User: A tyrosine on one helix stands out in this site on the ferric uptake regulation protein from Pseudomonadota, with several residues of a nanobody binder gathered around it. Here are the starting sequences.

Target: MMDKSTSRATAPHDHSHCQSEALTRAEALCDERGVRLTPLRRKVLELIWNSHKPVGAYAILDHLREGDRGAAPPTVYRALDFLLENGLIHKLESLNAFIGCDHPEDRHVSQFLICTKCGSAVEIQDPAISSAVRKSASSAGFTVSRLTIELQGLCPNCAGAA

Nanobody: QVQLQESGGGLVQAGGSLRLSCAASGSNLSRYAFGWYRQAPGKEREFVAGISRFGVIIYADSVKGRFTISRDNDTVYLQMNSLKPEDTAVYYCAADRFGLDSDSSEYEYWGQGTQVTVSS

Expert: That is the target's Tyr77, on a helix that also carries Arg78 and Asp81. Numbering runs sequentially along each chain, without an antibody scheme. All structures and binding effects here come from computer prediction, not laboratory measurement.

User: What happens with Asp103Met in the nanobody's CDR3?

Expert: This design is expected to be a much weaker binder. Asp103 rests against the target's Leu40 and forms a salt bridge with its Arg41. With methionine, the complex has no reliable predicted arrangement. Losing the negative charge beside that arginine is a likely cause.

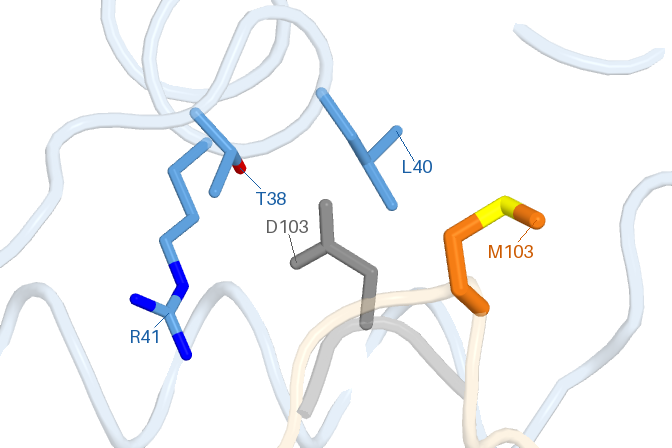
Asp103Met is shown near the target's Thr38, Leu40 and Arg41, with the old side chain gray, the new one orange and target residues blue. These views use one predicted model apiece and draw its polar contacts as dashes; a bond that most other predictions lack is treated as absent in the text.

User: And Ile58Phe in CDR2?

Expert: It is predicted to be harmless, with no real gain. Ile58 lies against the target's Ala57, Pro73, Val76 and Tyr77. Phenylalanine keeps these neighbors and also reaches the target's Tyr58 and Leu61. This nonpolar patch seems to accept either side chain, and isoleucine stays.

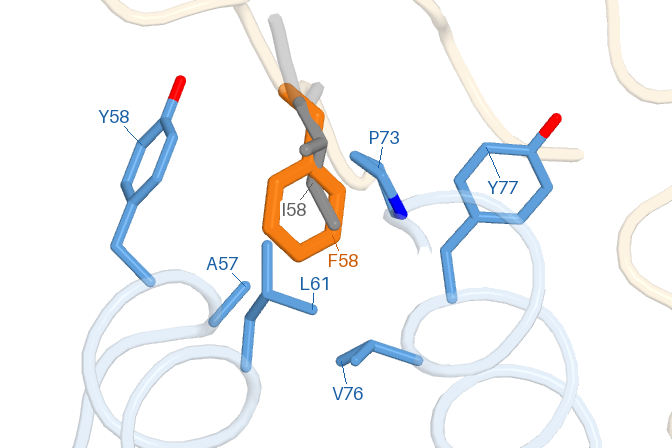
Ile58Phe is shown with the target's Ala57, Tyr58, Leu61, Pro73, Val76 and Tyr77.

User: How does Gly50Pro, also in CDR2, fare?

Expert: It comes out behind in the prediction. Glycine only grazes the target's Tyr77, whereas proline presses against it and Pro73, adding a backbone hydrogen bond to Tyr77. Other CDR2 contacts appear too, but the binder loses its hydrogen bonds from Ser52 to Asp81 and from Tyr107 to Tyr77. Filling this space may disturb the surrounding fit.

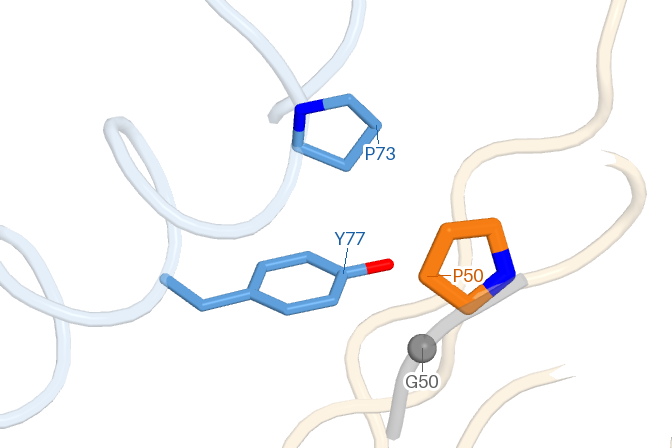
Gly50Pro is shown beside the target's Pro73 and Tyr77.

User: What about Tyr59Asn in the same loop?

Expert: Predicted affinity is essentially unchanged. The binder's Tyr59 leans on the target's Tyr58 and makes a backbone hydrogen bond to it. Asparagine preserves that bond and trades the ring contact for another hydrogen bond, so the ring appears dispensable. The starting design remains the current lead.

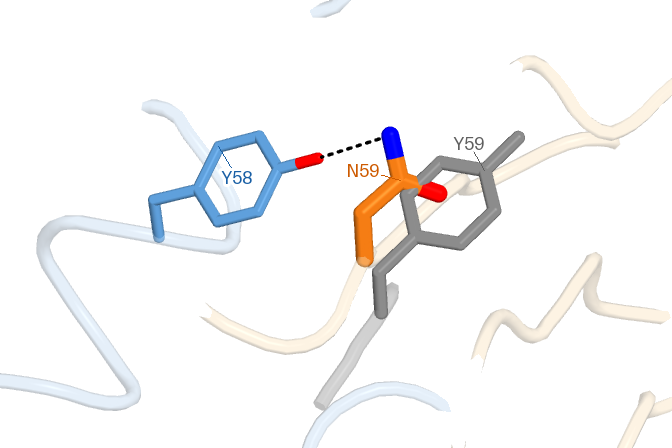
Tyr59Asn is shown with the target's Tyr58.

User: What does Leu100Ser do in CDR3?

Expert: It is expected to enhance affinity, and this design becomes the current lead. Leucine has no lasting contact with the target. Serine touches the target's Val35 and makes a backbone hydrogen bond to Arg41, while the binder's Arg31 gains a salt bridge with the target's Glu85. A small polar residue may let the loop settle closer.

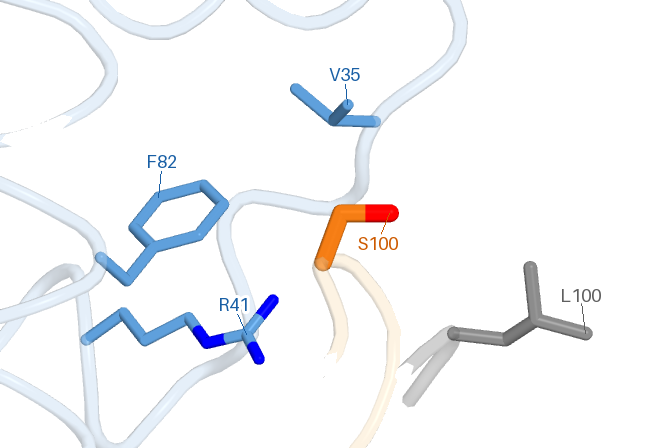
Leu100Ser is shown with the target's Val35, Arg41 and Phe82.

User: On that background, what about Ser52Arg in CDR2?

Expert: The replacement is predicted to be very harmful. Ser52 nestles against the target's Tyr77 and hydrogen bonds to Asp81. Arginine could in principle pair with that aspartate, yet the prediction yields no dependable binding position. The long side chain probably lacks room against the helix.

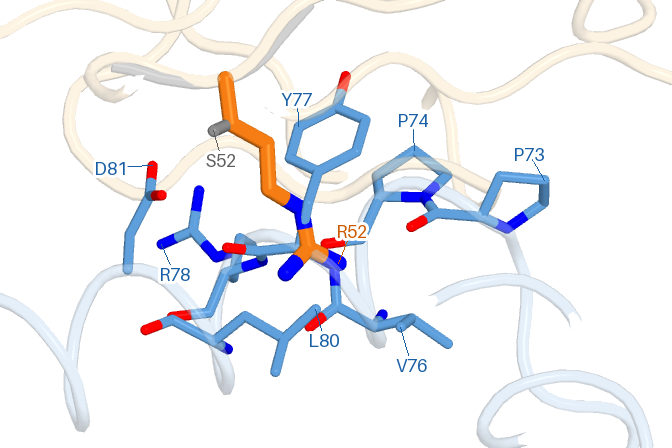
Ser52Arg is shown among target residues including Tyr77, Arg78, Leu80 and Asp81.

User: And Ser104Pro in CDR3?

Expert: A weaker binder is expected. Serine makes a backbone hydrogen bond to the target's Arg78, while proline merely brushes Pro74, Thr75 and Arg78. The binder's neighboring Asp103 also loses its hydrogen bond to Thr38 and its contact with Leu40. Proline's rigid ring may bend this stretch out of place.

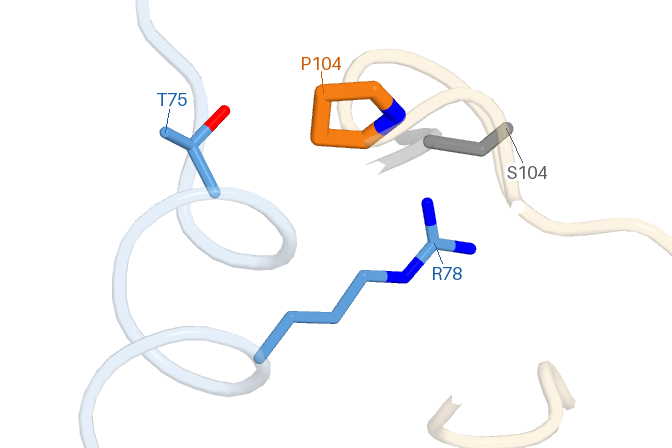
Ser104Pro is shown near the target's Thr75 and Arg78.

User: How does Tyr59Phe compare with the current lead?

Expert: The two come out level in the prediction. Removing the hydroxyl leaves the backbone hydrogen bond to the target's Tyr58 intact. As with asparagine, the backbone seems to supply what matters. Tyrosine is retained.

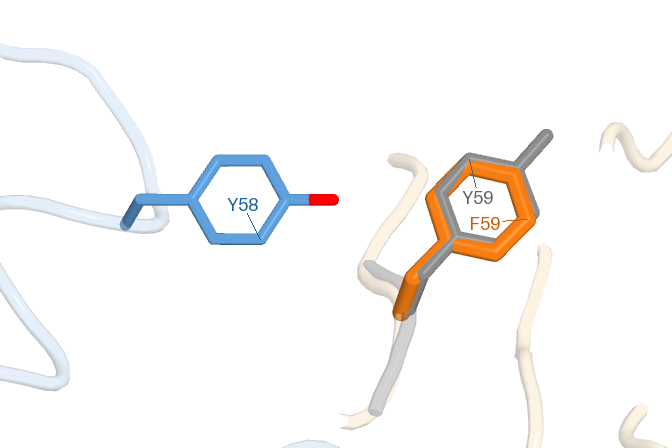
Tyr59Phe is shown beside the target's Tyr58.

User: What follows from Asp101Arg in CDR3?

Expert: It is expected to reduce affinity. Aspartate only skims the target's Arg36 and Arg41. Arginine gains a backbone hydrogen bond to Arg41 but brings positive charge close to the target's Arg78. Repulsion on this arginine-rich surface plausibly outweighs the new bond.

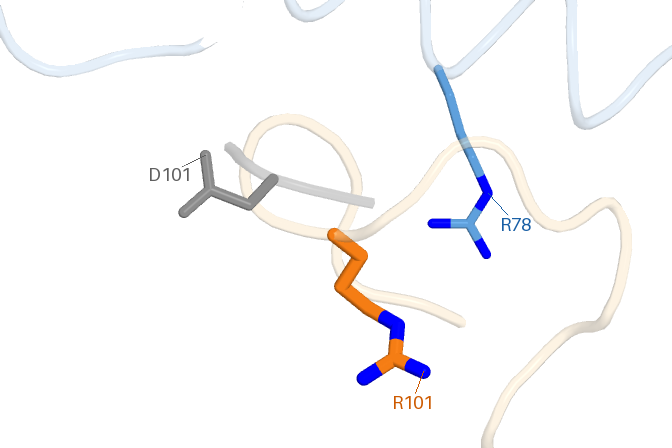
Asp101Arg is shown with the target's Arg78.

User: What about Val56Ile in CDR2?

Expert: This design comes out ahead in the prediction and becomes the current lead, carrying Ser100 and Ile56. Both valine and isoleucine sit against the target's Tyr77, Leu80 and Phe98, and the binder's Phe54 loses a backbone hydrogen bond to Lys91. Those contacts do not explain the gain, though one extra carbon may fill the hydrophobic pocket more snugly.

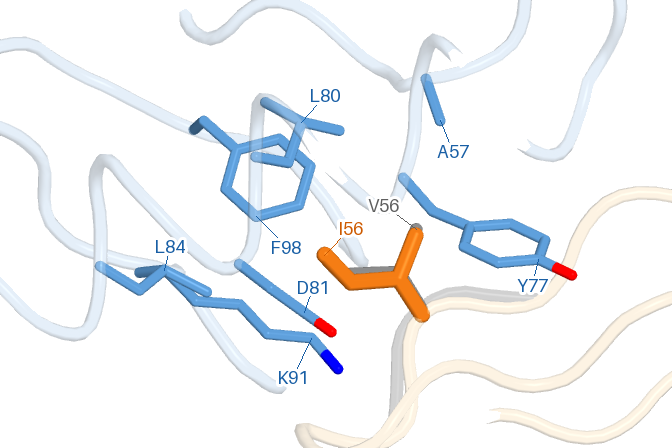
Val56Ile is shown among target residues including Tyr77, Leu80, Lys91 and Phe98.

User: And Ile56Arg at that position?

Expert: Predicted affinity falls sharply. Isoleucine's contacts with the target's Tyr77, Leu80 and Phe98 give way to a complex that cannot be modelled with confidence. A long, charged side chain is probably a poor match for these nonpolar surroundings.

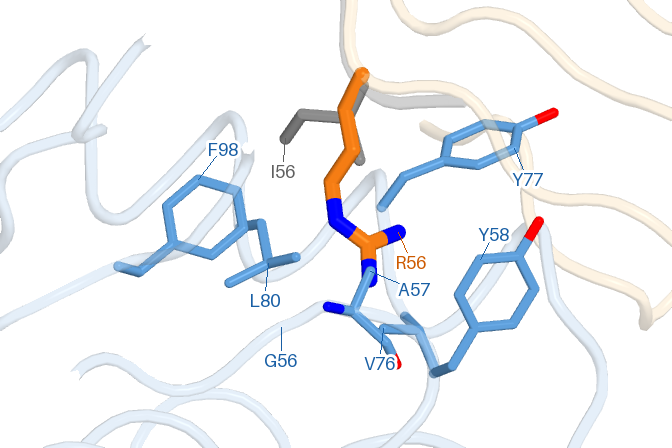
Ile56Arg is shown among target residues including Ala57, Tyr77, Leu80 and Phe98.

User: What does Gly99Arg do in CDR3?

Expert: It is predicted to be harmless but no help, so glycine stays. Neither residue engages the target consistently. Next door, the binder's Phe98 gains contact with the target's Arg78 and loses contact with Glu85, apparently an even exchange.

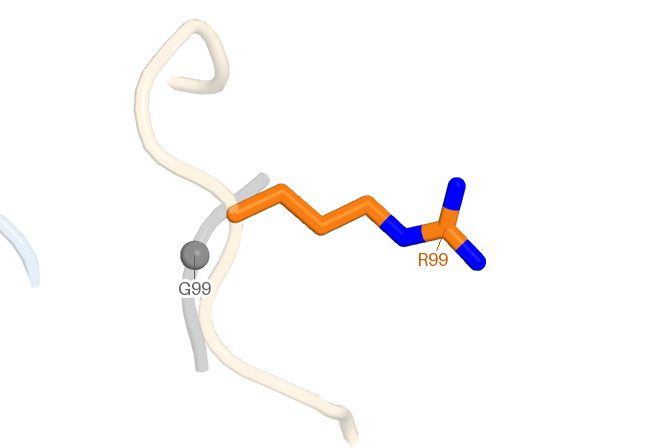
Gly99Arg is shown, with no target residue close enough to be drawn.

User: How about Glu106Pro, further along CDR3?

Expert: Expected affinity stays about the same, and the current lead stands. Glutamate's backbone hydrogen bond to the target's Arg78 disappears, as does the one from the binder's Ser104, and proline makes no persistent contact. These bonds thus seem expendable, suggesting that Ser104Pro suffers more from disturbing Asp103.

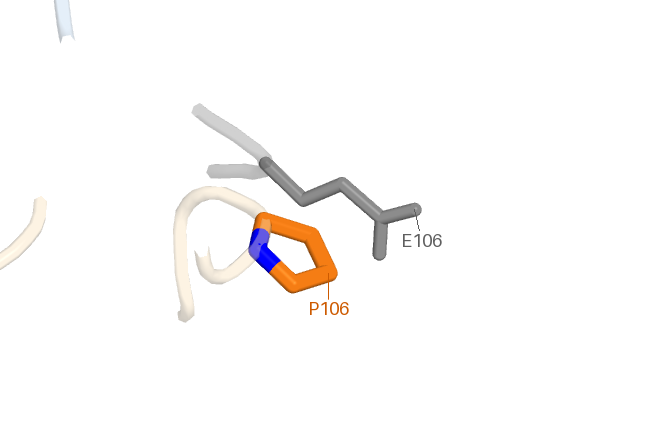
Glu106Pro is shown without target residues, as none is near enough.

User: What happens with Ile56Tyr?

Expert: It comes out far behind in the prediction. Tyrosine keeps isoleucine's contacts with the target's Tyr77, Leu80 and Phe98, reaches Leu84, and hydrogen bonds to Asp81 and the helix backbone. However, the binder's Ser52 and Arg53 lose their hydrogen bonds to Asp81, and its Tyr107 loses the one to Tyr77. The bulky ring seems to displace established interactions.

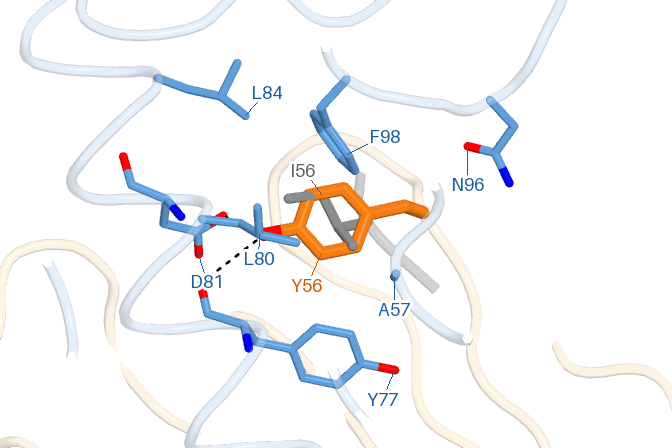
Ile56Tyr is shown among target residues including Tyr77, Leu80, Asp81, Leu84 and Phe98.

User: And Glu108Tyr in CDR3?

Expert: The design is expected to be neither a stronger nor a weaker binder. Neither side chain holds a contact with the target, which probably explains why swapping a charge for a ring matters little. Glutamate stays.

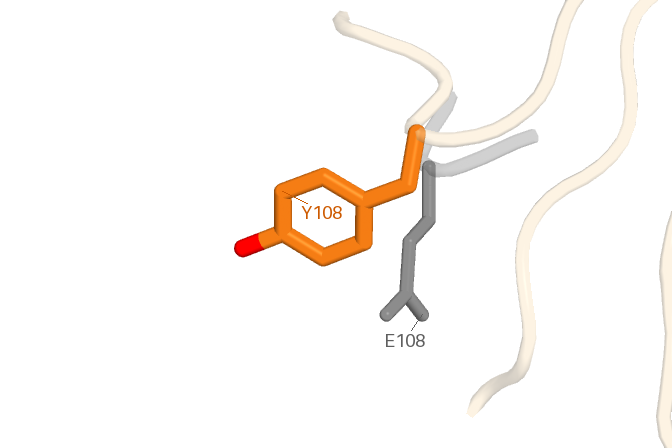
Glu108Tyr is shown, with no target residue within drawing range.

User: What about Ser52His in CDR2?

Expert: This is expected to reduce affinity greatly. Histidine touches the target's Tyr77 and Asp81 and bonds to the Tyr77 backbone, but serine's hydrogen bond to Asp81 is gone. The binder's Arg53 trades its backbone bond to Asp81 for a salt bridge. Despite new backbone bonds elsewhere, its Phe47 loses contact with Pro74, and its Phe54 with Glu85. Like arginine, histidine looks too large here.

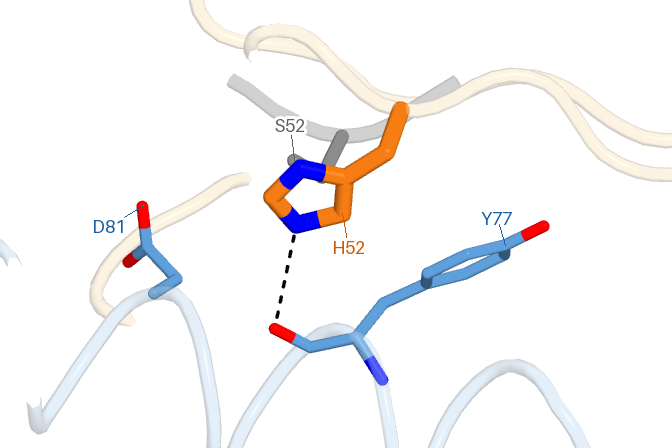
Ser52His is shown beside the target's Tyr77 and Asp81.

User: How does Tyr59Phe fare with Ile56 present?

Expert: Again it is predicted to be harmless, without benefit. Both residues make the backbone hydrogen bond to the target's Tyr58, so the hydroxyl still seems unimportant. The current lead is unchanged.

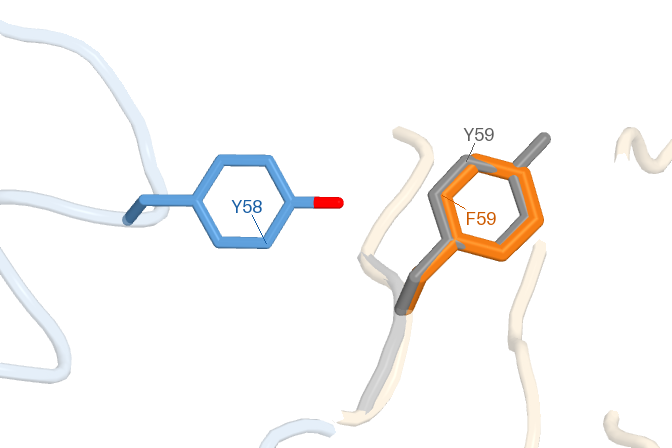
Tyr59Phe is shown next to the target's Tyr58.

User: Which design is best overall?

Expert: The one combining Leu100Ser and Val56Ile. It is expected to be a much stronger binder than the starting nanobody, although its modelled interface is only moderately certain.

Final sequence: QVQLQESGGGLVQAGGSLRLSCAASGSNLSRYAFGWYRQAPGKEREFVAGISRFGIIIYADSVKGRFTISRDNDTVYLQMNSLKPEDTAVYYCAADRFGSDSDSSEYEYWGQGTQVTVSS

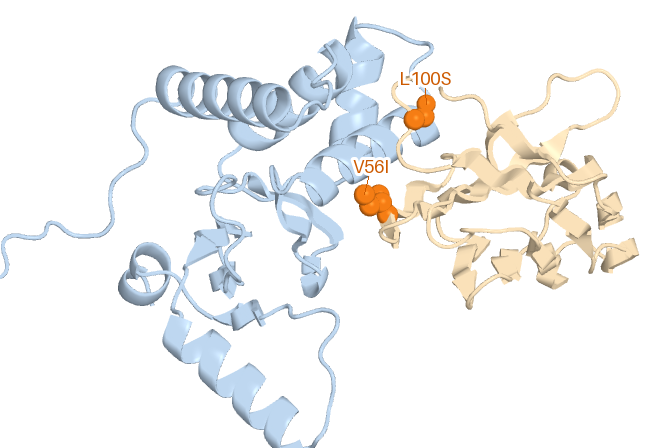
The whole final complex is shown with the target pale blue, the binder pale orange and the side chains that differ from the start as orange spheres.

User: So what does this target want from a binder?

Expert: The predictions favor a close fit around the target's Tyr77 and Asp81. In the binder, that means glycine at 50, a small hydrogen bonding serine at 52, and a compact hydrophobic residue at 56, with isoleucine the best tried. Position 58 accepts isoleucine or phenylalanine, and 59 seems to contribute through its backbone. The binder's Phe47, Arg53, Phe54, Asp96, Phe98 and Tyr107 also line the interface, though no replacement tests them.

Facing the target's arginines, the predictions favor serine at binder position 100 and aspartates at 101 and 103, while 99, 106 and 108 tolerate the replacements tried. They disfavor proline at 50 or 104, positive charge at 101, and large side chains at 52 or 56, even when these make new contacts.